Designing a binder for a bacterial plasmid stabilization system protein

How does a small protein grip a surface that is both charged and greasy? The site on this bacterial plasmid stabilization system protein mixes arginines with aromatic rings, prolines and leucines, many of them in loops. A partner has to accommodate the charges while covering the nonpolar groups between them. Nothing here rests on binding measurements; every structure and outcome is a prediction.

The target sequence was: MKYSFHPEAEIEFIEAIEYYEERESGLGYDFAIEVYSAIERMIAFPKAWPIIEEDIRRSLVRRFPYGILYSAEKEGVCIVAVMHLHREPKYWKHRI

The starting binder, 93 residues long, was: MTKEELVKLVEEILEKYKDKYLVRDENGNPIVFDENGEEITKAEYIERIYDQLIPIEDYIIKKGDEELLKVFNEEMGKVGEFLVEEFGDDYYR

Backbone model:
């Protein structure tokens, strides 16, 4: 298994997709594609993104004001948050 | 490509878009343009920036150069900060 979502991160991902789709038809799909593409890059190079807190790294989503917070683990990556960049910096800490 | 060359390349792309394709109205709000001088949406402006950056990332990934990728990701943090600062939460509209 190469990656997994914390349940709250998955909720954030779905909510962001819905937000963008309501803004413009097809935009939620574009957002989802960029998130999945970022995850593929994380899996290929799990330590290429900077650590922001403890063992958690952040990769930016192309074209959208979102970051993906993840931990690099032996068997893949664990997605901790799909986070809007203006959000409270540490709101996700209870998930780890 | 050296780390220094990569940093300069990303900086040149970003500075081009900051200087050449963006002006401010009387309230300080950004108005953005294409290469023909025609006003475009914030989304189109951002897409054009990424169209220049994505091939660089793809090149680095194809080479498997993890150290260059780390540098690129640091520079992309700066690009992300610029976009959020200029366009806020709403830069897809």
């Amino acid at each position: 298994m190469k990656y997994s979502f914390h349940p709250e991160a998955e909720i954030e991902f779905i909510e962001a997709i819905e937000y963008y789709e309501e803004r413009e038809s097809g935009l939620g799909y574009d957002f989802a594609i960029e998130v999945y593409s970022a995850i593929e890059r994380m899996i290929a190079f799990p330590k290429a993104w900077p650590i922001i807190e403890e063992d958690i790294r952040r990769s930016l989503v192309r074209r959208f004001p979102y970051g993906i917070l993840y931990s690099a683990e032996k068997e893949g990556v664990c997605i901790v948050a799909v986070m809007h960049l203006h959000r409270e910096p540490k709101y996700w800490k209870h998930r780890i | 490509m050296t780390k220094e060359e990569l940093v300069k390349l990303v900086e040149e792309i970003l500075e081009k878009y900051k200087d050449k394709y963006l002006v401010r109205d009387e309230n300080g709000n950004p108005i953005v343009f294409d290469e023909n001088g025609e006003e475009i949406t914030k989304a189109e402006y951002i897409e054009r920036i990424y169209d220049q950056l994505i091939p660089i990332e793809d090149y680095i990934i194809k080479k498997g150069d993890e150290e260059l990728l780390k540098v690129f990701n640091e520079e992309m943090g700066k690009v992300g900060e610029f976009l959020v600062e200029e366009f806020g939460d709403d830069y897809y509209r």

The binder faced the target with its second and third helices and its C-terminal tail. Each trial made one or two replacements in the current lead, the best binder up to that point, and was judged against it.

The first trial changed tyrosine 92 to arginine, in the tail. After this replacement, the binder was predicted to bind more tightly. The tyrosine had rested against the target's Leu27 and Phe64 and hydrogen-bonded to the backbone of its Arg63. The arginine gave up that bond and lay against Tyr20 and Phe64, aromatic rings that may suit its flat, charged tip. Elsewhere, the binder's Tyr91 left the target's Arg63, while its Glu47 gained a salt bridge and a backbone hydrogen bond there. This variant became the current lead.

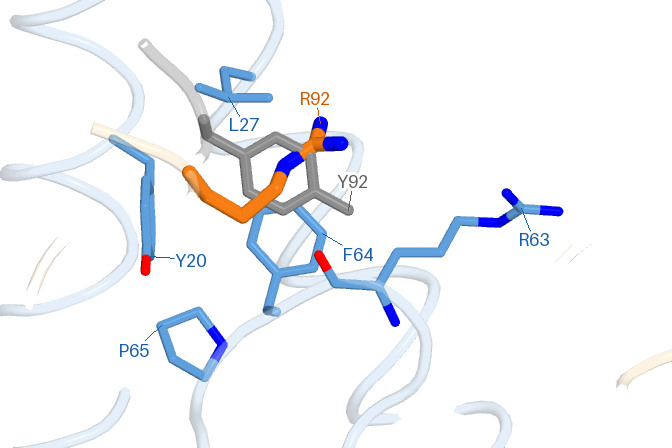
Tyrosine 92 to arginine near the target's Tyr20, Leu27 and Phe64, with the old side chain gray, the new one orange and target residues blue. Throughout, dashed lines are the polar contacts of just the one model drawn; a bond that most other predictions lack is treated as absent in the text.

Trial two changed leucine 69 to arginine, in the third helix. Owing to this replacement, the modelled complex weakened greatly, and no reliable binding arrangement emerged. The leucine had nestled against the target's Phe45 and Ala48, a nonpolar patch that probably cannot accommodate a long, charged side chain.

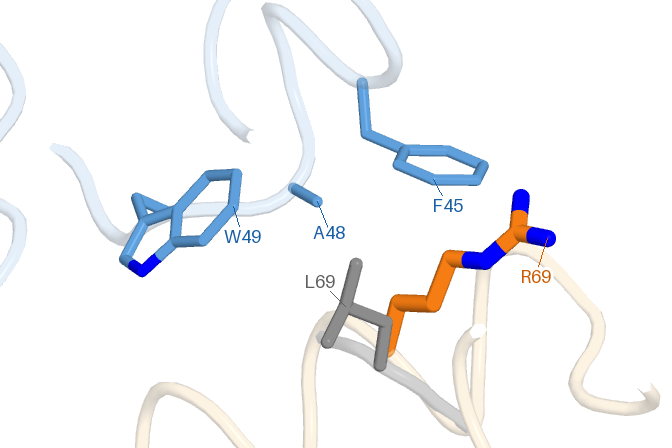
Leucine 69 to arginine, overlaid on the earlier pose, with the target's Phe45, Ala48 and Trp49.

Trial three combined glutamate 47 to methionine, in the second helix, with aspartate 89 to glutamate, in the tail. The bottom line was essentially unchanged predicted binding, so the lead stayed. Methionine still leaned on the target's Arg63, without the salt bridge or backbone hydrogen bond. Glutamate 89 touched only His86, whereas the aspartate had hydrogen-bonded to both that histidine and the target's His84. These polar contacts seemed dispensable, at least in this combination.

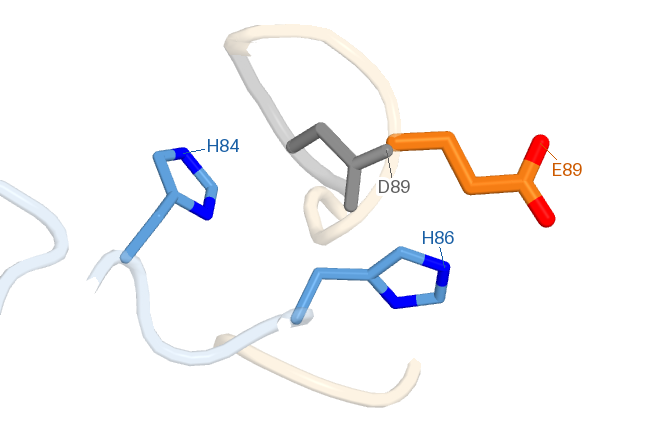
Aspartate 89 to glutamate beside the target's His84 and His86.

Trial four changed tyrosine 50 to glutamate, in the second helix. Applied to this binder, it was predicted to be neutral, and it was not kept. The ring had covered the target's Arg62 and Arg63; the glutamate met only Arg63, hydrogen-bonding to its backbone. The binder's Ile54 also reached Arg63, but Glu47 lost its salt bridge and the tail lost some aromatic packing. Gains and losses may have cancelled.

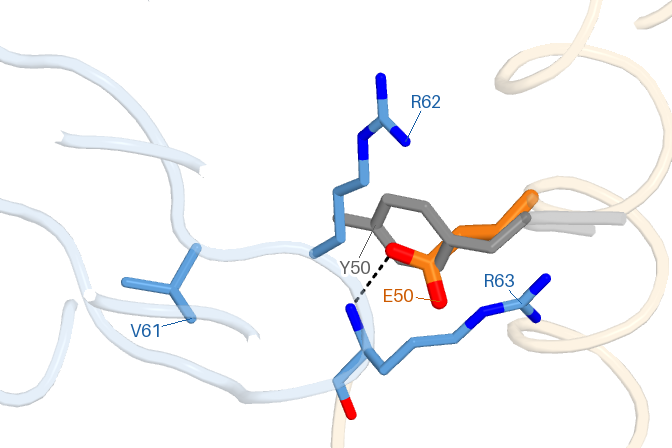
Tyrosine 50 to glutamate with the target's Val61, Arg62 and Arg63.

Trial five changed tyrosine 91 to tryptophan, in the tail. Against the target, this variant was predicted to perform better than the current lead. Both rings lay on the target's Phe64 and Pro65, and only tyrosine hydrogen-bonded to the Phe64 backbone. The broader tryptophan ring presumably covered this nonpolar surface well enough to outweigh that bond. The new lead carried Trp91 and Arg92.

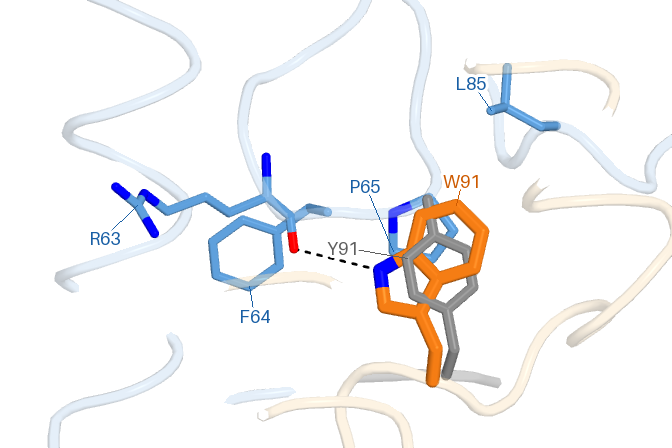
Tyrosine 91 to tryptophan with the target's Arg63, Phe64, Pro65 and Leu85.

Trial six changed aspartate 58 to methionine, in the second helix. With methionine in place, the target was predicted to be engaged less well. The aspartate had formed a salt bridge with the target's Arg62, while the methionine found no lasting partner. In the tail, Asp90 paired with the target's Arg23, and Arg92 shifted from the target's Tyr20 and Pro65 to Leu27. The lost charge pair at Arg62 was the likeliest cost.

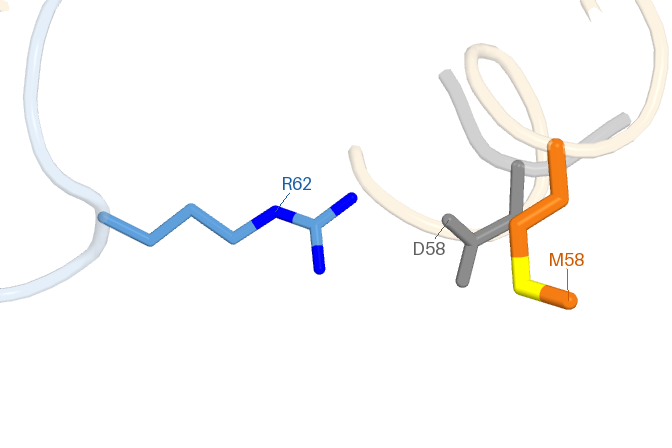
Aspartate 58 to methionine opposite the target's Arg62.

Trial seven changed aspartate 51 to asparagine and aspartate 58 to asparagine, both in the second helix. After these replacements, the binder was expected to bind far more loosely, and could not be placed convincingly. The aspartates had paired with the target's Arg63 and Arg62, respectively. Asparagine keeps their shape but lacks their charge, which suggested that charge mattered here, though the two contributions could not be separated.

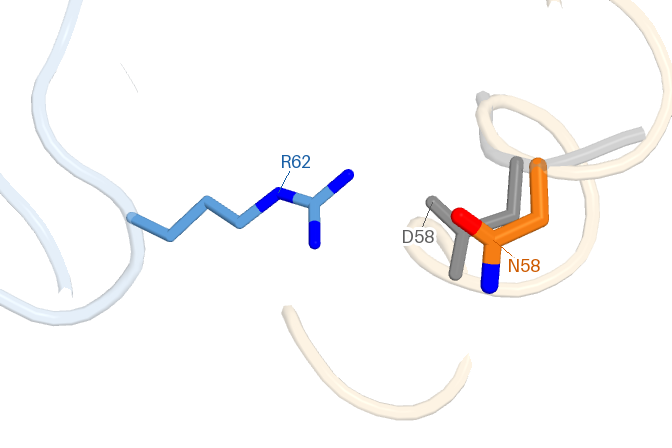
Aspartate 58 to asparagine, overlaid on the earlier pose, beside the target's Arg62.

Trial eight changed glutamate 47 to valine. Owing to it, the computed complex weakened sharply and had no dependable geometry. The glutamate had held the target's Arg63 through a salt bridge and a backbone hydrogen bond. Yet methionine had been tolerated here, alongside another replacement, so lost charge was an incomplete explanation. Valine branches close to the backbone and may have disturbed the helix or its approach to the target.

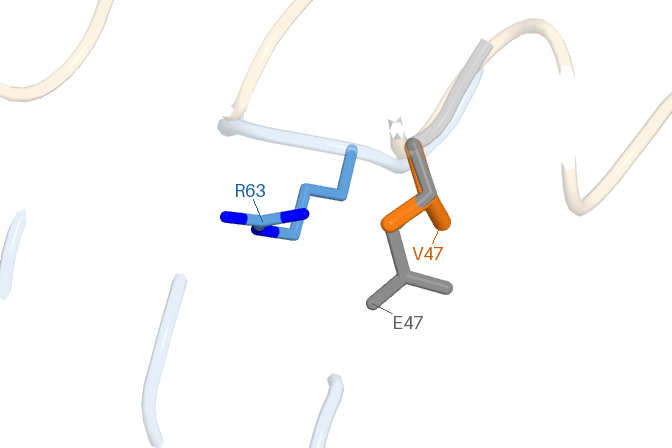
Glutamate 47 to valine, overlaid on the earlier pose, beside the target's Arg63.

Trial nine paired isoleucine 54 to tryptophan, in the second helix, with glutamate 66 to leucine, in the third. The bottom line was much poorer predicted binding, without a credible docked structure. The isoleucine had sat against the target's Arg62, and the glutamate against its Phe45. Crowding by tryptophan was plausible, but either replacement could have been responsible.

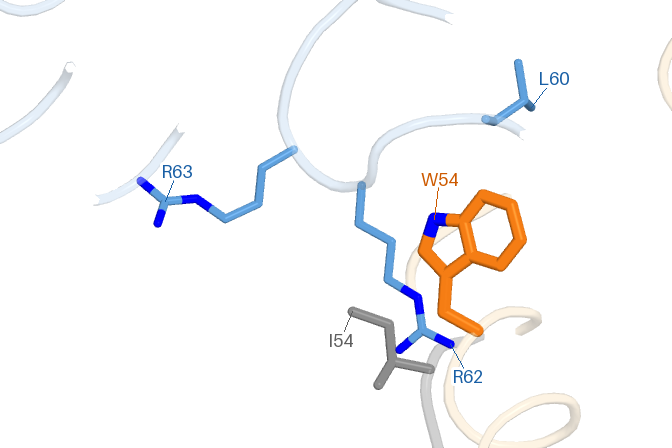
Isoleucine 54 to tryptophan near the target's Leu60, Arg62 and Arg63.

Trial ten changed asparagine 73 to arginine, in the third helix. Applied to the lead, it was predicted to be highly detrimental, leaving the binder's position uncertain. The asparagine had hydrogen-bonded to the target's Ala48 backbone and to Trp49, against which it also rested. A much longer side chain probably could not reproduce this close fit.

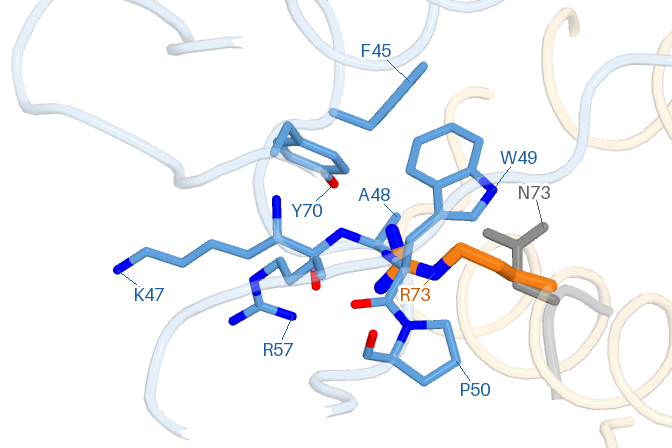
Asparagine 73 to arginine, overlaid on the earlier pose, with the target's Ala48, Trp49 and Pro50.

Trial eleven changed asparagine 73 to tyrosine. This variant was predicted to perform far worse than the current lead, again with no trustworthy placement. Tyrosine can hydrogen-bond, but its hydroxyl sits at the far end of a rigid ring. Since charged and aromatic replacements both fared badly, the target's Ala48 and Trp49 appeared to favor a compact polar partner.

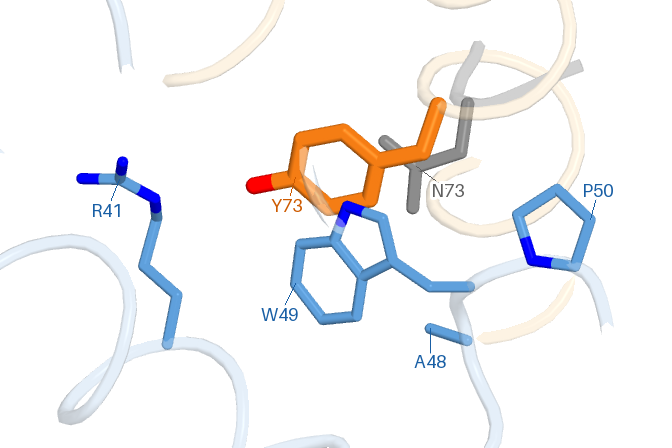
Asparagine 73 to tyrosine, overlaid on the earlier pose, with the target's Ala48, Trp49 and Pro50.

Trial twelve combined valine 84 to phenylalanine, in the third helix, with tryptophan 91 to arginine. With both in place, modelled engagement of the target was worse. Phenylalanine kept valine's contact with the target's Leu85 and added packing and a backbone hydrogen bond to His86. Arginine 91, however, left the target's Phe64 and only grazed Pro65, while the binder's Arg92 lost Tyr20 and Pro65. The loosened tail may have outweighed any gain, though neither replacement was tested alone.

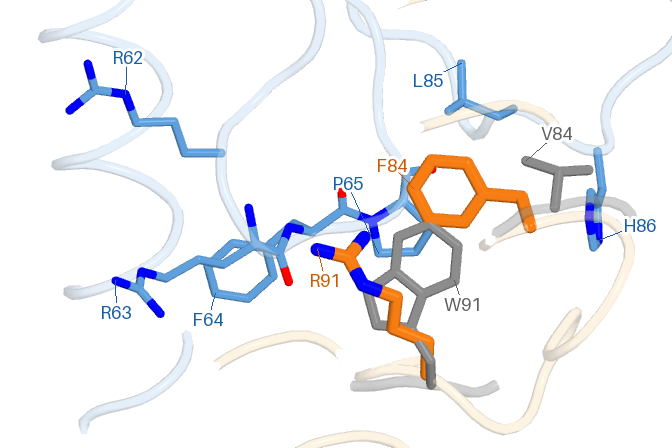
Valine 84 to phenylalanine and tryptophan 91 to arginine with the target's Phe64, Pro65, Leu85 and His86.

Trial thirteen changed tryptophan 91 to phenylalanine. Afterward, the binder was predicted to bind about as before. The smaller ring still lay on the target's Phe64 and Pro65, and apparently sufficed in this setting. Since tyrosine had fared less well than tryptophan, ring size could not be the whole story. The lead kept its tryptophan.

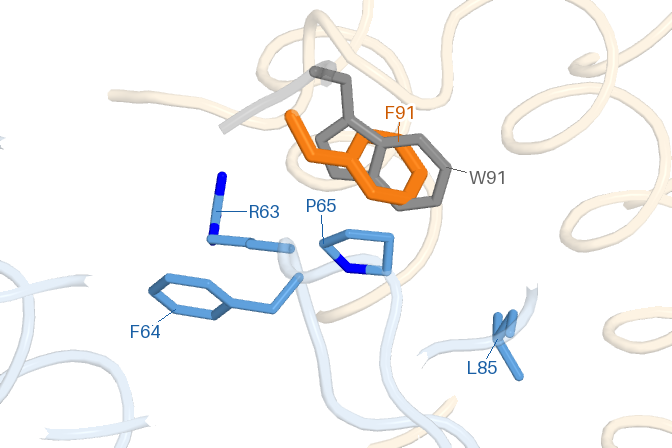
Tryptophan 91 to phenylalanine with the target's Arg63, Phe64, Pro65 and Leu85.

Trial fourteen changed isoleucine 54 to tyrosine. Owing to this replacement, the predicted complex became much weaker. Tyrosine kept the contact with the target's Arg62, and even added packing on Arg63 and a hydrogen bond to its backbone. But the binder's Tyr50, a helical turn away, lost both arginines. Together with the earlier tryptophan variant, this suggested too little room for a ring at position 54.

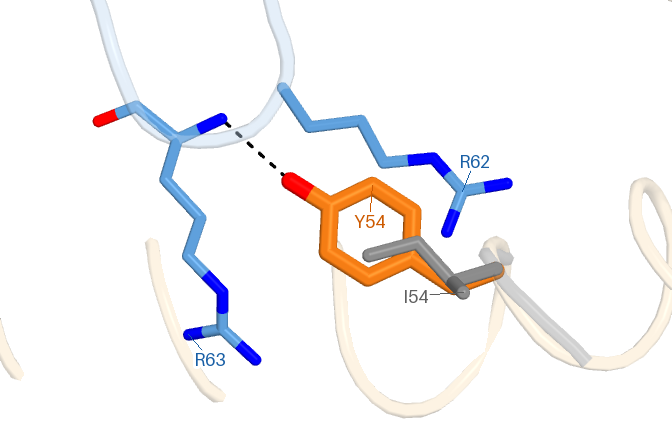
Isoleucine 54 to tyrosine against the target's Arg62 and Arg63.

Trial fifteen paired tryptophan 91 to tyrosine with arginine 92 to methionine. The bottom line was poorer predicted binding. Tyrosine remained on the target's Phe64 and Pro65. Methionine kept the target's Tyr20 and Pro65 and reached Arg23, but lost the arginine's contacts with Arg63 and Phe64. Because tyrosine 91 had already trailed tryptophan, the methionine's own effect stayed unclear.

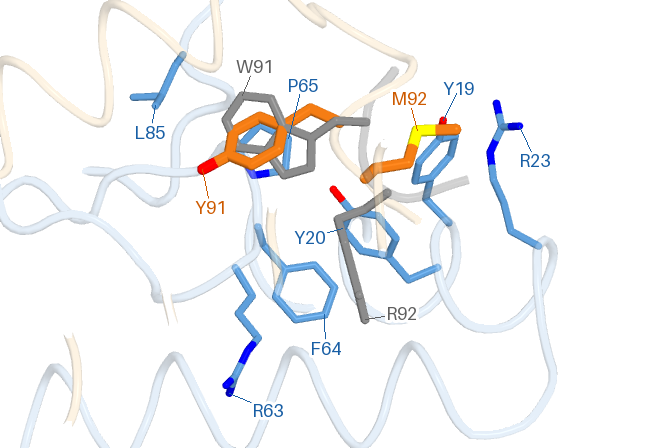
Tryptophan 91 to tyrosine and arginine 92 to methionine with the target's Tyr20, Arg23, Phe64 and Pro65.

Trial sixteen changed leucine 69 to valine and lysine 70 to phenylalanine, in the third helix. Applied together, they were predicted to be severely detrimental, and no convincing complex was found. Both original residues had touched the target's Ala48, and the leucine also its Phe45. Valine may have fallen short of this patch, or phenylalanine may have crowded it.

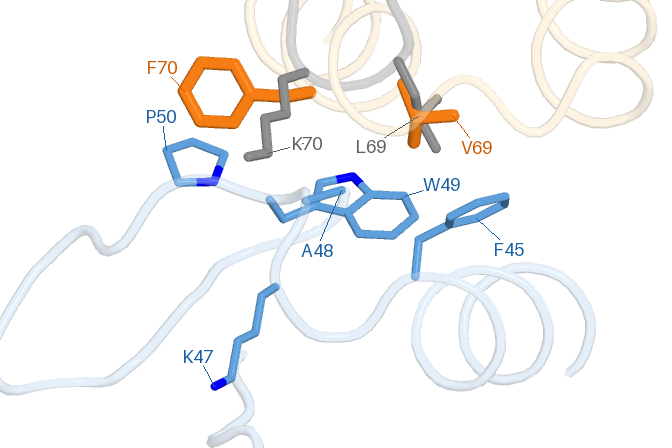
Leucine 69 to valine and lysine 70 to phenylalanine, overlaid on the earlier pose, with the target's Phe45, Ala48 and Trp49.

Trial seventeen combined glutamate 47 to aspartate with arginine 93 to asparagine, at the tail's end. This variant was predicted to perform far better than the current lead. Aspartate preserved the salt bridge and backbone hydrogen bond with the target's Arg63. Arginine 93 had brushed the target's Tyr19 and Arg23, and asparagine only skimmed Arg23. The binder's Asp90 gained a salt bridge to Arg23, and its Arg92 traded the target's Pro65 for Leu27. Removing a positive charge near Arg23 may have eased repulsion, and the shorter acid may have held Arg63 more firmly, but neither replacement could be credited alone. Both were carried forward.

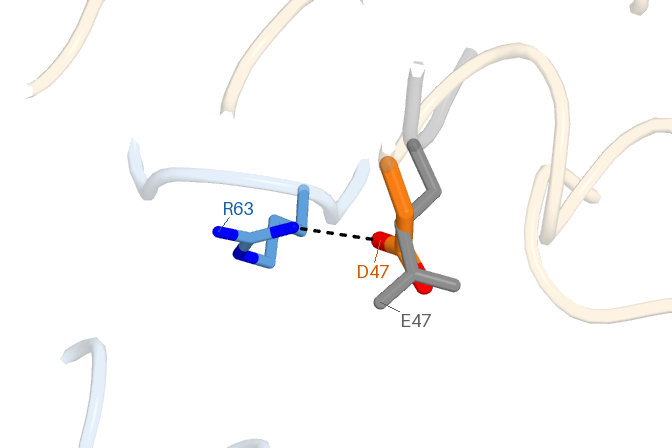
Glutamate 47 to aspartate beside the target's Arg63.

Trial eighteen tried tryptophan 91 to phenylalanine in this new lead. With phenylalanine in place, the target was now predicted to be engaged less well. Here the tryptophan had reached the target's Arg63 as well as Phe64 and Pro65. Phenylalanine missed Arg63, and the binder's Arg92 lost its hydrogen bond to that residue's backbone. A replacement that had been neutral thus became costly, probably because the larger ring now had more to do.

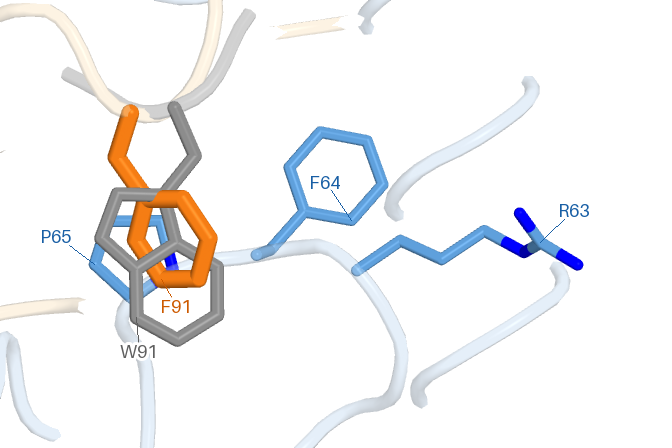
Tryptophan 91 to phenylalanine with the target's Arg63, Phe64 and Pro65.

The best design overall came from trial seventeen, carrying Asp47, Trp91, Arg92 and Asn93. It had a confidently modelled interface and was predicted to bind far better than the starting binder.

Its sequence was: MTKEELVKLVEEILEKYKDKYLVRDENGNPIVFDENGEEITKAEYIDRIYDQLIPIEDYIIKKGDEELLKVFNEEMGKVGEFLVEEFGDDWRN

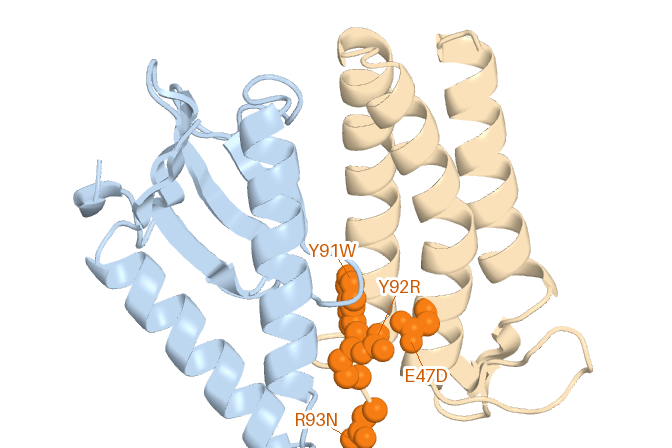
The whole final complex, with the target pale blue, the binder pale orange and side chains that differ from the start as orange spheres.

What, then, did this target want? The predictions favored an acidic second helix, with the binder's Asp47 and Asp51 facing the target's Arg63, Glu57 and Asp58 facing its Arg62, and a modestly sized Ile54 between them. On the third helix, they favored nonpolar Leu69 against the target's Phe45 and Ala48, and compact, polar Asn73 against Ala48 and Trp49. In the tail, they favored a broad aromatic ring at 91 over the target's Phe64 and Pro65, with arginine at 92 and, in combination with Asp47, a neutral residue at 93. Positions 50 and 89 appeared more forgiving. The predictions argued against neutralizing the aspartates at 51 and 58, and against valine at 47, rings at 54, arginine at 69 and large side chains at 73.